The target, a family 8 glycosyl transferase from Streptococcus: MEHLEFLIKALPDVHFHILAHTTFASQVVDLQRYLNVTIYPGFNRYNFENVLSKVDFYLDINHFNEIMNITQEIHNLGKPIFAFDNTSKDPTGGSQIFSSQTPETMVVAIKAYLNSLDK

The starting binder, a nanobody of 122 residues: EVQLQASGGGFVQPGGSLRLSCAASGATSNVLASGWFRQAPGKEREFVSAIVLGRGTKHYYADSVKGRFTISRDNSKNTVYLQMNSLRAEDTATYYCAWFLLDSGGLIYPYWGQGTQVTVSS

The predicted pose of the binder on its target:
Amino acid sequence: MEHLEFLIKALPDVHFHILAHTTFASQVVDLQRYLNVTIYPGFNRYNFENVLSKVDFYLDINHFNEIMNITQEIHNLGKPIFAFDNTSKDPTGGSQIFSSQTPETMVVAIKAYLNSLDK
Amino acid sequence: EVQLQASGGGFVQPGGSLRLSCAASGATSNVLASGWFRQAPGKEREFVSAIVLGRGTKHYYADSVKGRFTISRDNSKNTVYLQMNSLRAEDTATYYCAWFLLDSGGLIYPYWGQGTQVTVSS
Repeated sequence: MEHLEFLIKALPDVHFHILAHTTFASQVVDLQRYLNVTIYPGFNRYNFENVLSKVDFYLDINHFNEIMNITQEIHNLGKPIFAFDNTSKDPTGGSQIFSSQTPETMVVAIKAYLNSLDK
Repeated sequence: EVQLQASGGGFVQPGGSLRLSCAASGATSNVLASGWFRQAPGKEREFVSAIVLGRGTKHYYADSVKGRFTISRDNSKNTVYLQMNSLRAEDTATYYCAWFLLDSGGLIYPYWGQGTQVTVSS
């Protein structure tokens, strides 16, 4: 996952939900040491839909193909997608695309989005 | 359309100070954040500082500049500033301002100004 640990450290007020139905790499499992991270090792449709209903945005930062058509489902919920130029998989072109060379640009955009959501 | 004018760069000795300004004109009503990035020749553009607006203004700094640089904003002038103190040779770069605006589709993209050169040399 592109820049995942950097994003977790840069966004301590954001809770990261990490889902996969395959074995995680050890460096991903190690991210459980952060208080703002939850890993779902037994991915299933129920966990996916439950998490999807609660999140404020989606990070399209994995180099592999998406699971369960997630970009379309996030768009259907009207929630933003942030991606890096080398990870974006959204065929609709509705994702916010950032340079993987300057990941803080994404961090600033995420912080600005979340700060705009308050009551 | 927003237009950004960055200024205040120049030549300074190590330990000196400079103040950069980035004035925005045009449609700025949906600005959510402003920031500074820098790029030295042969290097990638790197983050320096940002100011995030809204529910309580928040300030962010790269570790390399914390305690030496201060970002501020004058809303009445649509201008963001970077006060750079205790300048070092490694601060030499072209400094770019960016303004993060919310578009009509709900997307947040940076708009970049022209760079201003900062040169710190002993």

The site centres on a target helix running from Glu104 to Ser116, flanked by strand residues Gln96 and Phe98 and loop residues Asp118 and Lys119. The nanobody meets the helix with its framework and all three binding loops, CDR1 to CDR3, and CDR3 also reaches the strand. Numbering is sequential along each chain and follows no antibody scheme.

All structures and outcomes described here are computed predictions, not experimental measurements. Each candidate carries binder substitutions made in the working design, the best design up to that point.

## Candidate 1: Val52Ser

Compared with the starting design, the binder carrying Val52Ser shows a large loss of predicted affinity. Val52 in CDR2 rests against target Lys111 and Asn115, whereas the serine variant has no reliably modelled binding position. A small polar group probably cannot replace valine's cover of the carbon-rich parts of those side chains.

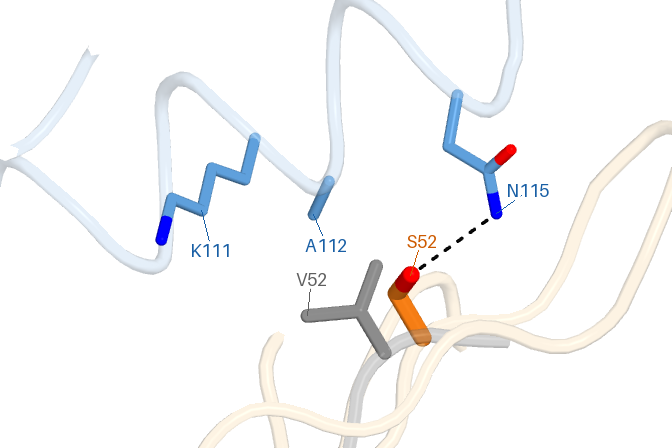
Val52Ser, with the old side chain in gray, the new one in orange, and target Lys111, Ala112 and Asn115 in blue. Throughout, dashed lines are the polar contacts of just the one model drawn; the description keeps to bonds found in a majority of the models.

## Candidate 2: Ala33Ile

For Ala33Ile, the prediction is much weaker binding. Ala33 in CDR1 only grazes target Val108 and Ala112, and with isoleucine no convincing complex forms. The gap beside the helix may admit a methyl group but not a bulky branched side chain.

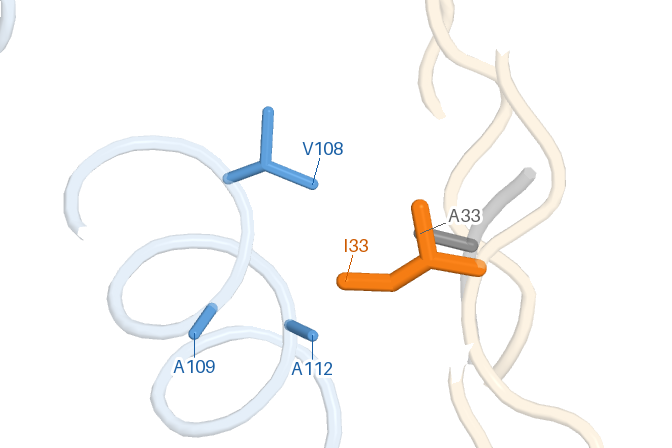
Ala33Ile beside target Val108, Ala109 and Ala112.

## Candidate 3: Leu107Phe/Pro110His

When Leu107Phe/Pro110His is introduced, predicted binding holds steady. In CDR3, Phe107 keeps leucine's contact with target Gln96 and adds Gly94, while His110 keeps proline's contact with target Thr105 and adds Phe98. Binder Tyr109, however, loses its hydrogen bond to the target Ser95 backbone and its contact with Gln96. Gains and losses may cancel, and the pair is not adopted.

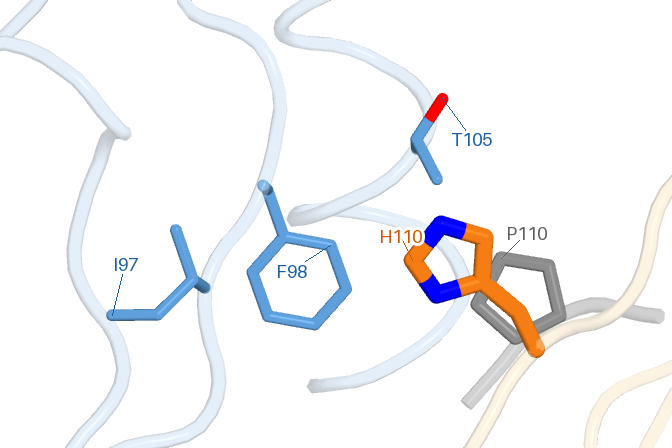
Pro110His with target Ile97, Phe98 and Thr105.

## Candidate 4: Gly54Thr

With Gly54Thr, interaction with the target is predicted to be disfavoured. Threonine lies against target Asn115, which the CDR2 glycine scarcely reaches. Yet binder Leu53 loses its backbone hydrogen bond to that asparagine, and framework Glu44 parts from target Gln101. The branched side chain may distort a turn that relies on glycine's flexibility.

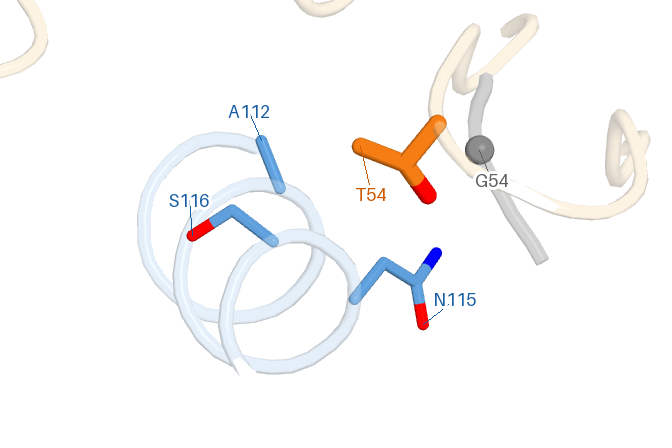
Gly54Thr near target Ala112, Asn115 and Ser116.

## Candidate 5: Ile108Leu

The net result of Ile108Leu is essentially unchanged predicted binding. This CDR3 residue retains its backbone hydrogen bond to target Gln96 and its contact with Ala109, but no longer leans on target Tyr113. A similarly sized aliphatic side chain appears adequate, though the working design keeps isoleucine.

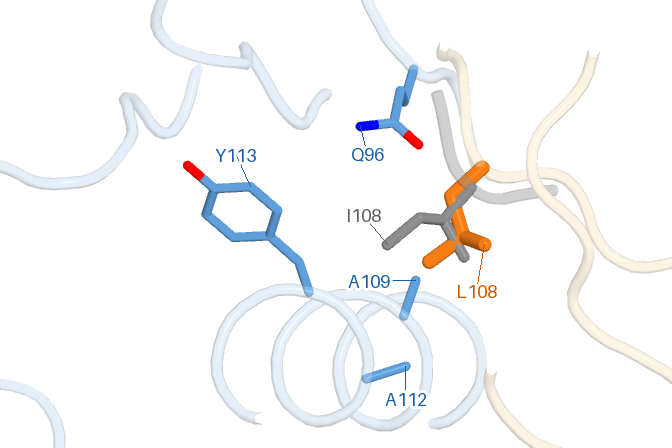
Ile108Leu among target Gln96, Ala109, Ala112 and Tyr113.

## Candidate 6: Leu32His

Relative to the working design, the binder carrying Leu32His shows no appreciable change in predicted affinity. Leu32 in CDR1 sits against target Ala112 and Ser116, which histidine only brushes. That packing seems to contribute little, and the substitution is not retained.

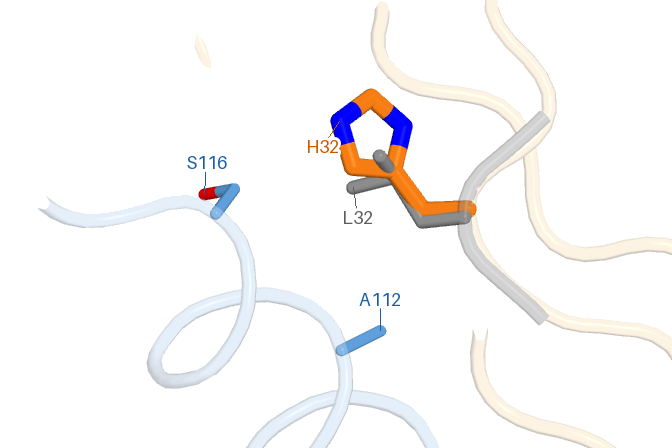
Leu32His opposite target Ala112 and Ser116.

## Candidate 7: Leu32Ala/Arg55Gly

For Leu32Ala/Arg55Gly, the prediction is no real difference. Ala32 keeps only a faint contact with target Ala112, and removing the CDR2 arginine gives up contacts with target Asp118 and Lys119. The backbones of binder Gly55 and Gly56 instead form hydrogen bonds with target Asn115. In CDR3, Pro110 gains contact with target Phe98, while Tyr109 loses its bond to target Ser95. These exchanges plausibly balance, and the working design stays as it is.

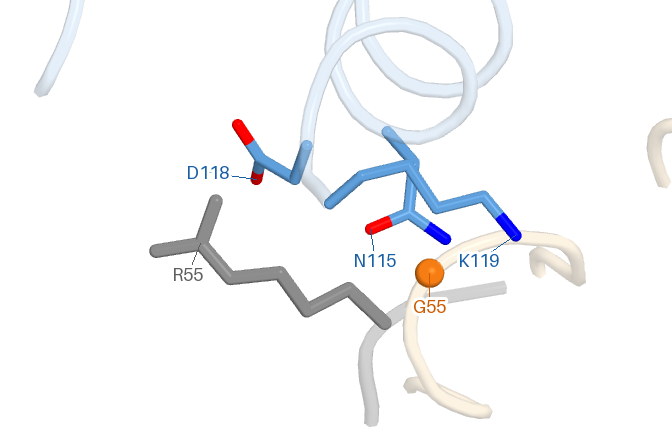
Arg55Gly with target Asn115, Asp118 and Lys119.

## Candidate 8: Ile108Phe

When Ile108Phe enters the working design, predicted binding declines. Phenylalanine preserves the backbone bond to target Gln96 and the contacts with Ala109 and Tyr113, and adds packing against Gln96. Only the contact between binder Glu44 and target Gln101 disappears, so the contacts do not readily explain the decline.

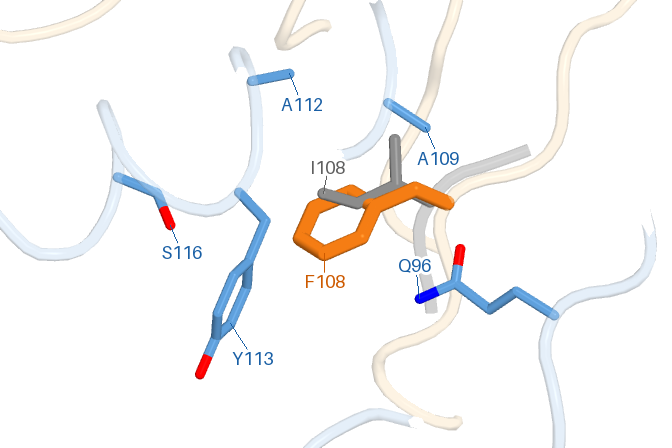
Ile108Phe among target Gln96, Ala109, Ala112, Tyr113 and Ser116.

## Candidate 9: Ala50Arg/Phe100Leu/Leu107Tyr

With Ala50Arg/Phe100Leu/Leu107Tyr, binding is expected to be strongly disfavoured. In the working design, Ala50 in CDR2 meets target Val108, Phe100 in CDR3 covers target Thr105, Val108 and Ala109, and Leu107 touches target Gln96. The variant cannot be placed reliably. Crowding a charged arginine against valine or removing the aromatic ring could each be responsible, but their effects are not separated.

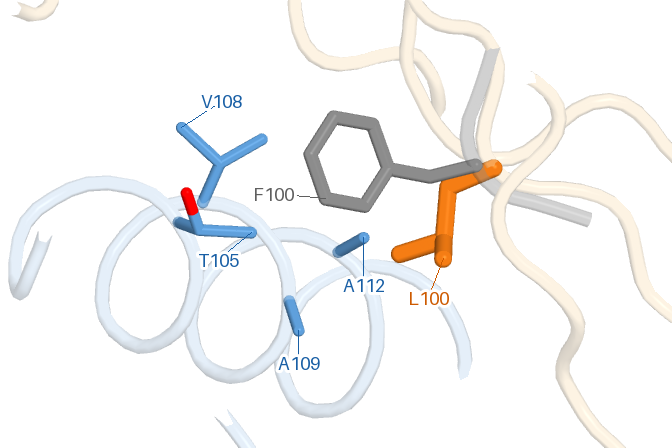
Phe100Leu, overlaid on the earlier design's pose, with target Thr105, Val108, Ala109 and Ala112.

## Candidate 10: Phe100Asn/Leu107His

The net result of Phe100Asn/Leu107His is far poorer predicted binding. Polar residues replace the nonpolar ones that cover the target helix and Gln96, and no dependable binding arrangement emerges. Asparagine seems ill suited to the hydrophobic patch at target Val108 and Ala109, although the histidine may also contribute.

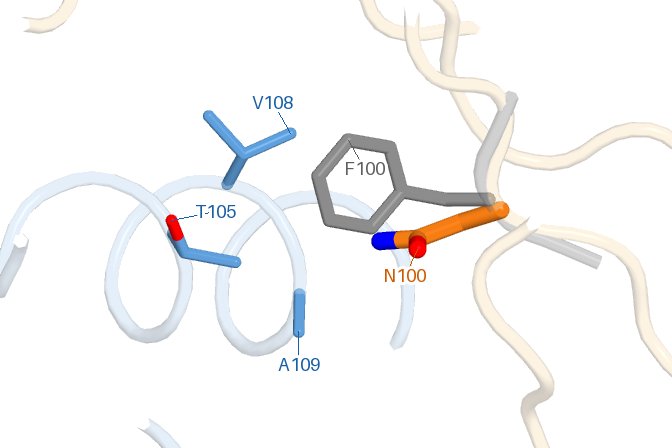
Phe100Asn, overlaid on the earlier design's pose, with target Thr105, Val108 and Ala109.

## Candidate 11: Leu32Ala/Phe100Ile/Leu107Lys

Against the working design, the binder carrying Leu32Ala/Phe100Ile/Leu107Lys shows a large drop in predicted affinity. All three original side chains touch the target, and the variant's position on it is uncertain. Because Leu32Ala is tolerated in candidate 7, the likelier causes are loss of the ring over the helix or the new charge beside target Gln96.

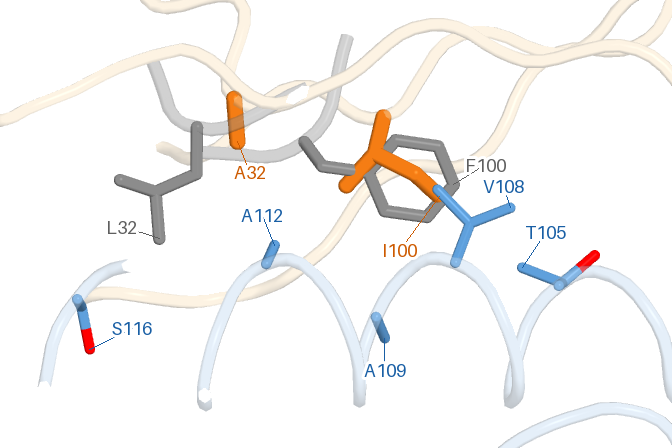
Phe100Ile and Leu32Ala with target Thr105, Val108, Ala109, Ala112 and Ser116.

## Candidate 12: Leu102Arg

For Leu102Arg, the prediction is stronger binding. Leu102 in CDR3 has no consistent contact with the target, whereas arginine forms a hydrogen bond to target Ser116. Its long side chain and hydrogen-donating tip appear to bring the polar end of the helix within reach. The substitution joins the working design.

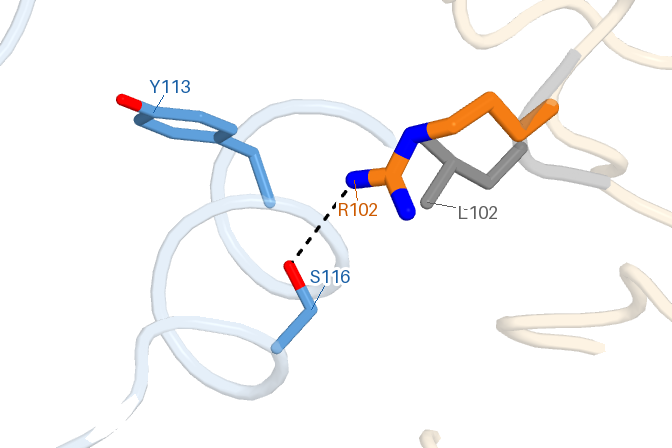
Leu102Arg near target Tyr113 and Ser116.

## Candidate 13: Leu53Glu

When Leu53Glu is added, modelled binding stays about level. Both residues form a hydrogen bond to target Asn115 through the CDR2 backbone, which probably explains why such a different side chain is tolerated. Binder Leu32 loses contact with target Ala112 at no evident cost. The glutamate is not carried forward.

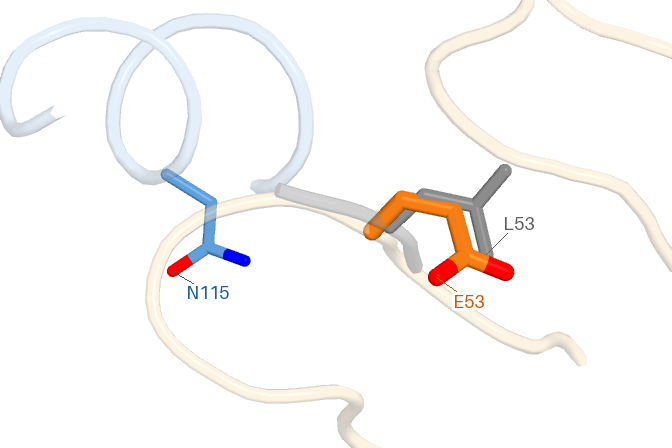
Leu53Glu beside target Asn115.

## Candidate 14: Leu32Phe/Gly56Asp/Pro110Tyr

With Leu32Phe/Gly56Asp/Pro110Tyr, the interaction is predicted to be heavily disfavoured. Beforehand, Leu32 contacts target Ala112, the Gly56 backbone bonds to target Asn115, and Pro110 skims target Phe98. The variant yields no credible complex. Two added rings may crowd the interface, or aspartate may disturb CDR2, but no single cause can be assigned.

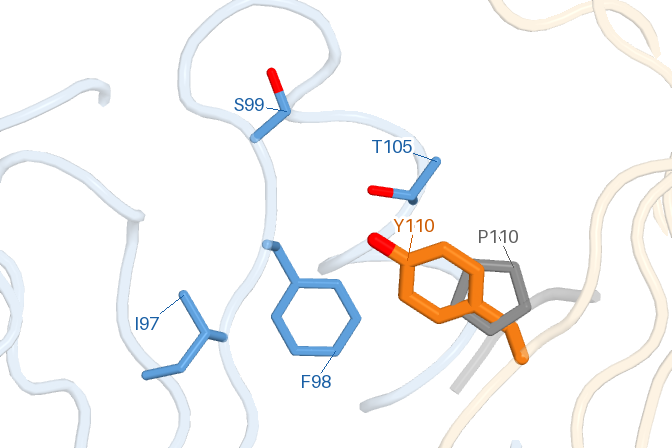
Pro110Tyr with target Ile97, Phe98, Ser99 and Thr105.

## Candidate 15: Gly56Thr/Phe100Tyr/Tyr109Asp

The net result of Gly56Thr/Phe100Tyr/Tyr109Asp is improved predicted binding. Tyr100 keeps a ring against target Val108 and Ala109 and adds a hydrogen bond to the target Thr105 backbone. Thr56 preserves the backbone bond to target Asn115. Asp109 gives up tyrosine's bonds to the backbone of target Ser95 and Ile97 and hardly reaches Gln96. Binder Leu32 and Ile108 also lose contact with target Ala112 and Ala109, respectively.

The added hydroxyl at binder position 100 is a plausible source of the gain, but it is not tested alone. All three substitutions are carried forward.

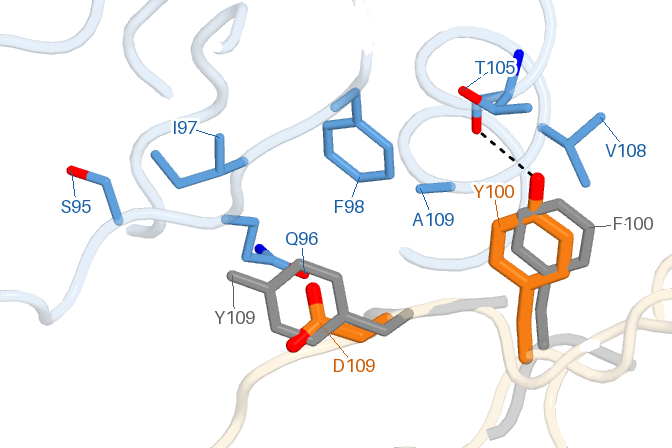
Phe100Tyr and Tyr109Asp with target Ser95 to Phe98, Thr105, Val108 and Ala109.

## Candidate 16: Thr56Leu/Pro110Leu

Compared with the working design, the binder carrying Thr56Leu/Pro110Leu shows a gain in predicted affinity. Leu56 maintains the backbone bond to target Asn115, and Leu110 trades proline's contact with target Phe98 for one with Thr105. Binder Tyr100 now also nestles against target Thr105, and binder Ile108 against target Gln96. Closer seating of CDR3 may account for the gain, although neither substitution is isolated. Both are retained.

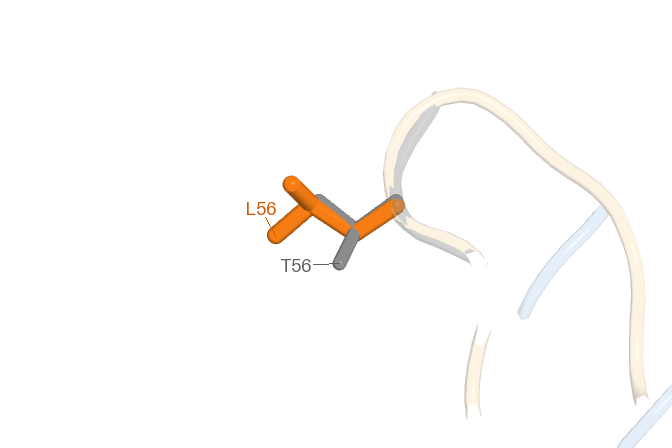
Thr56Leu, with no target residue close enough to be drawn.

## Candidate 17: Leu56Pro/Leu107Trp

For Leu56Pro/Leu107Trp, the prediction is weaker binding. Pro56 keeps the backbone bond to target Asn115, and Trp107 reaches target Gly94 as well as Gln96. However, binder Arg55 loses its salt bridge to target Asp118, and binder Ile108 its packing against Gln96. Proline may restrict CDR2, or tryptophan may displace its neighbour. Neither is kept.

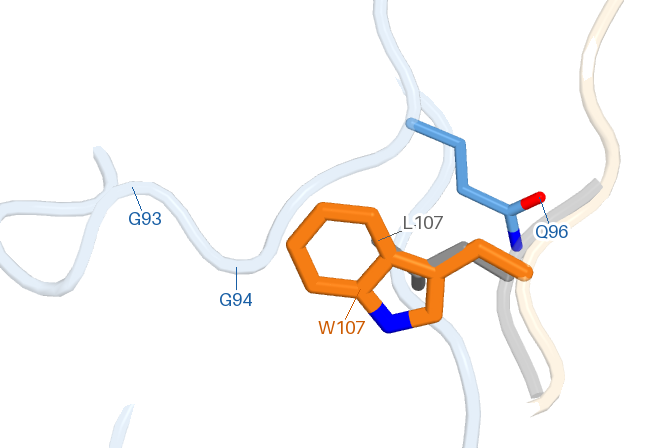
Leu107Trp beside target Gly93, Gly94 and Gln96.

## The final design and the target's preferences

The best design is candidate 16, which carries Gly56Leu/Phe100Tyr/Leu102Arg/Tyr109Asp/Pro110Leu relative to the start. It is predicted to bind far better than the starting nanobody, and its interface is modelled with confidence.

Its sequence: EVQLQASGGGFVQPGGSLRLSCAASGATSNVLASGWFRQAPGKEREFVSAIVLGRLTKHYYADSVKGRFTISRDNSKNTVYLQMNSLRAEDTATYYCAWYLRDSGGLIDLYWGQGTQVTVSS

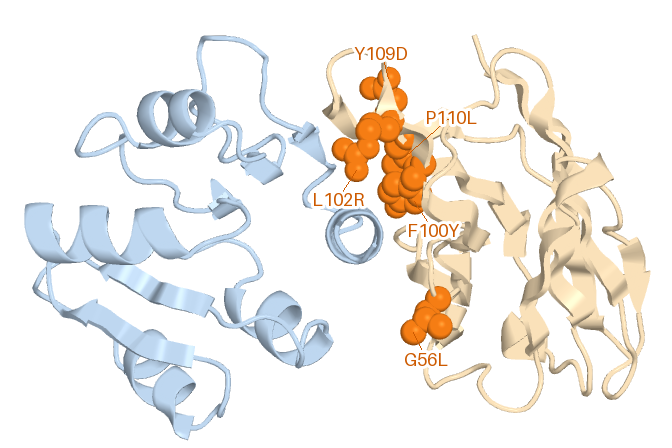
The final complex, with the target in pale blue, the binder in pale orange and the side chains that differ from the start as orange spheres.

The predictions favour a closely fitted, largely nonpolar surface over the target helix. At its centre, binder position 100 appears to need an aromatic ring over target Thr105, Val108 and Ala109, with tyrosine also supplying a hydrogen bond. Around it, the favoured binder keeps small residues at 33 and 50, valine at 52, isoleucine or leucine at 108, and leucine at 107 and 110. Framework Phe37, Phe47, Tyr60 and Trp112 complete the packing, though none is varied.

At the edges, the predictions favour polar links: binder Arg102 to target Ser116, binder Arg55 to target Asp118, the CDR2 backbone at 53 and 56 to target Asn115, and the CDR3 backbone at 108 to target Gln96. Arg55 can be given up in one combination that adds backbone bonds, and binder positions 32, 53, 56 and 109 each accept some side-chain change.

The substitutions to avoid on this evidence are serine at binder position 52, branched bulk at 33 or 54, and phenylalanine at 108. Every candidate without an aromatic residue at 100 is also predicted to bind far worse, although each carries other substitutions. Larger side chains that add a contact while costing their neighbours a hydrogen bond or salt bridge bring no predicted benefit here.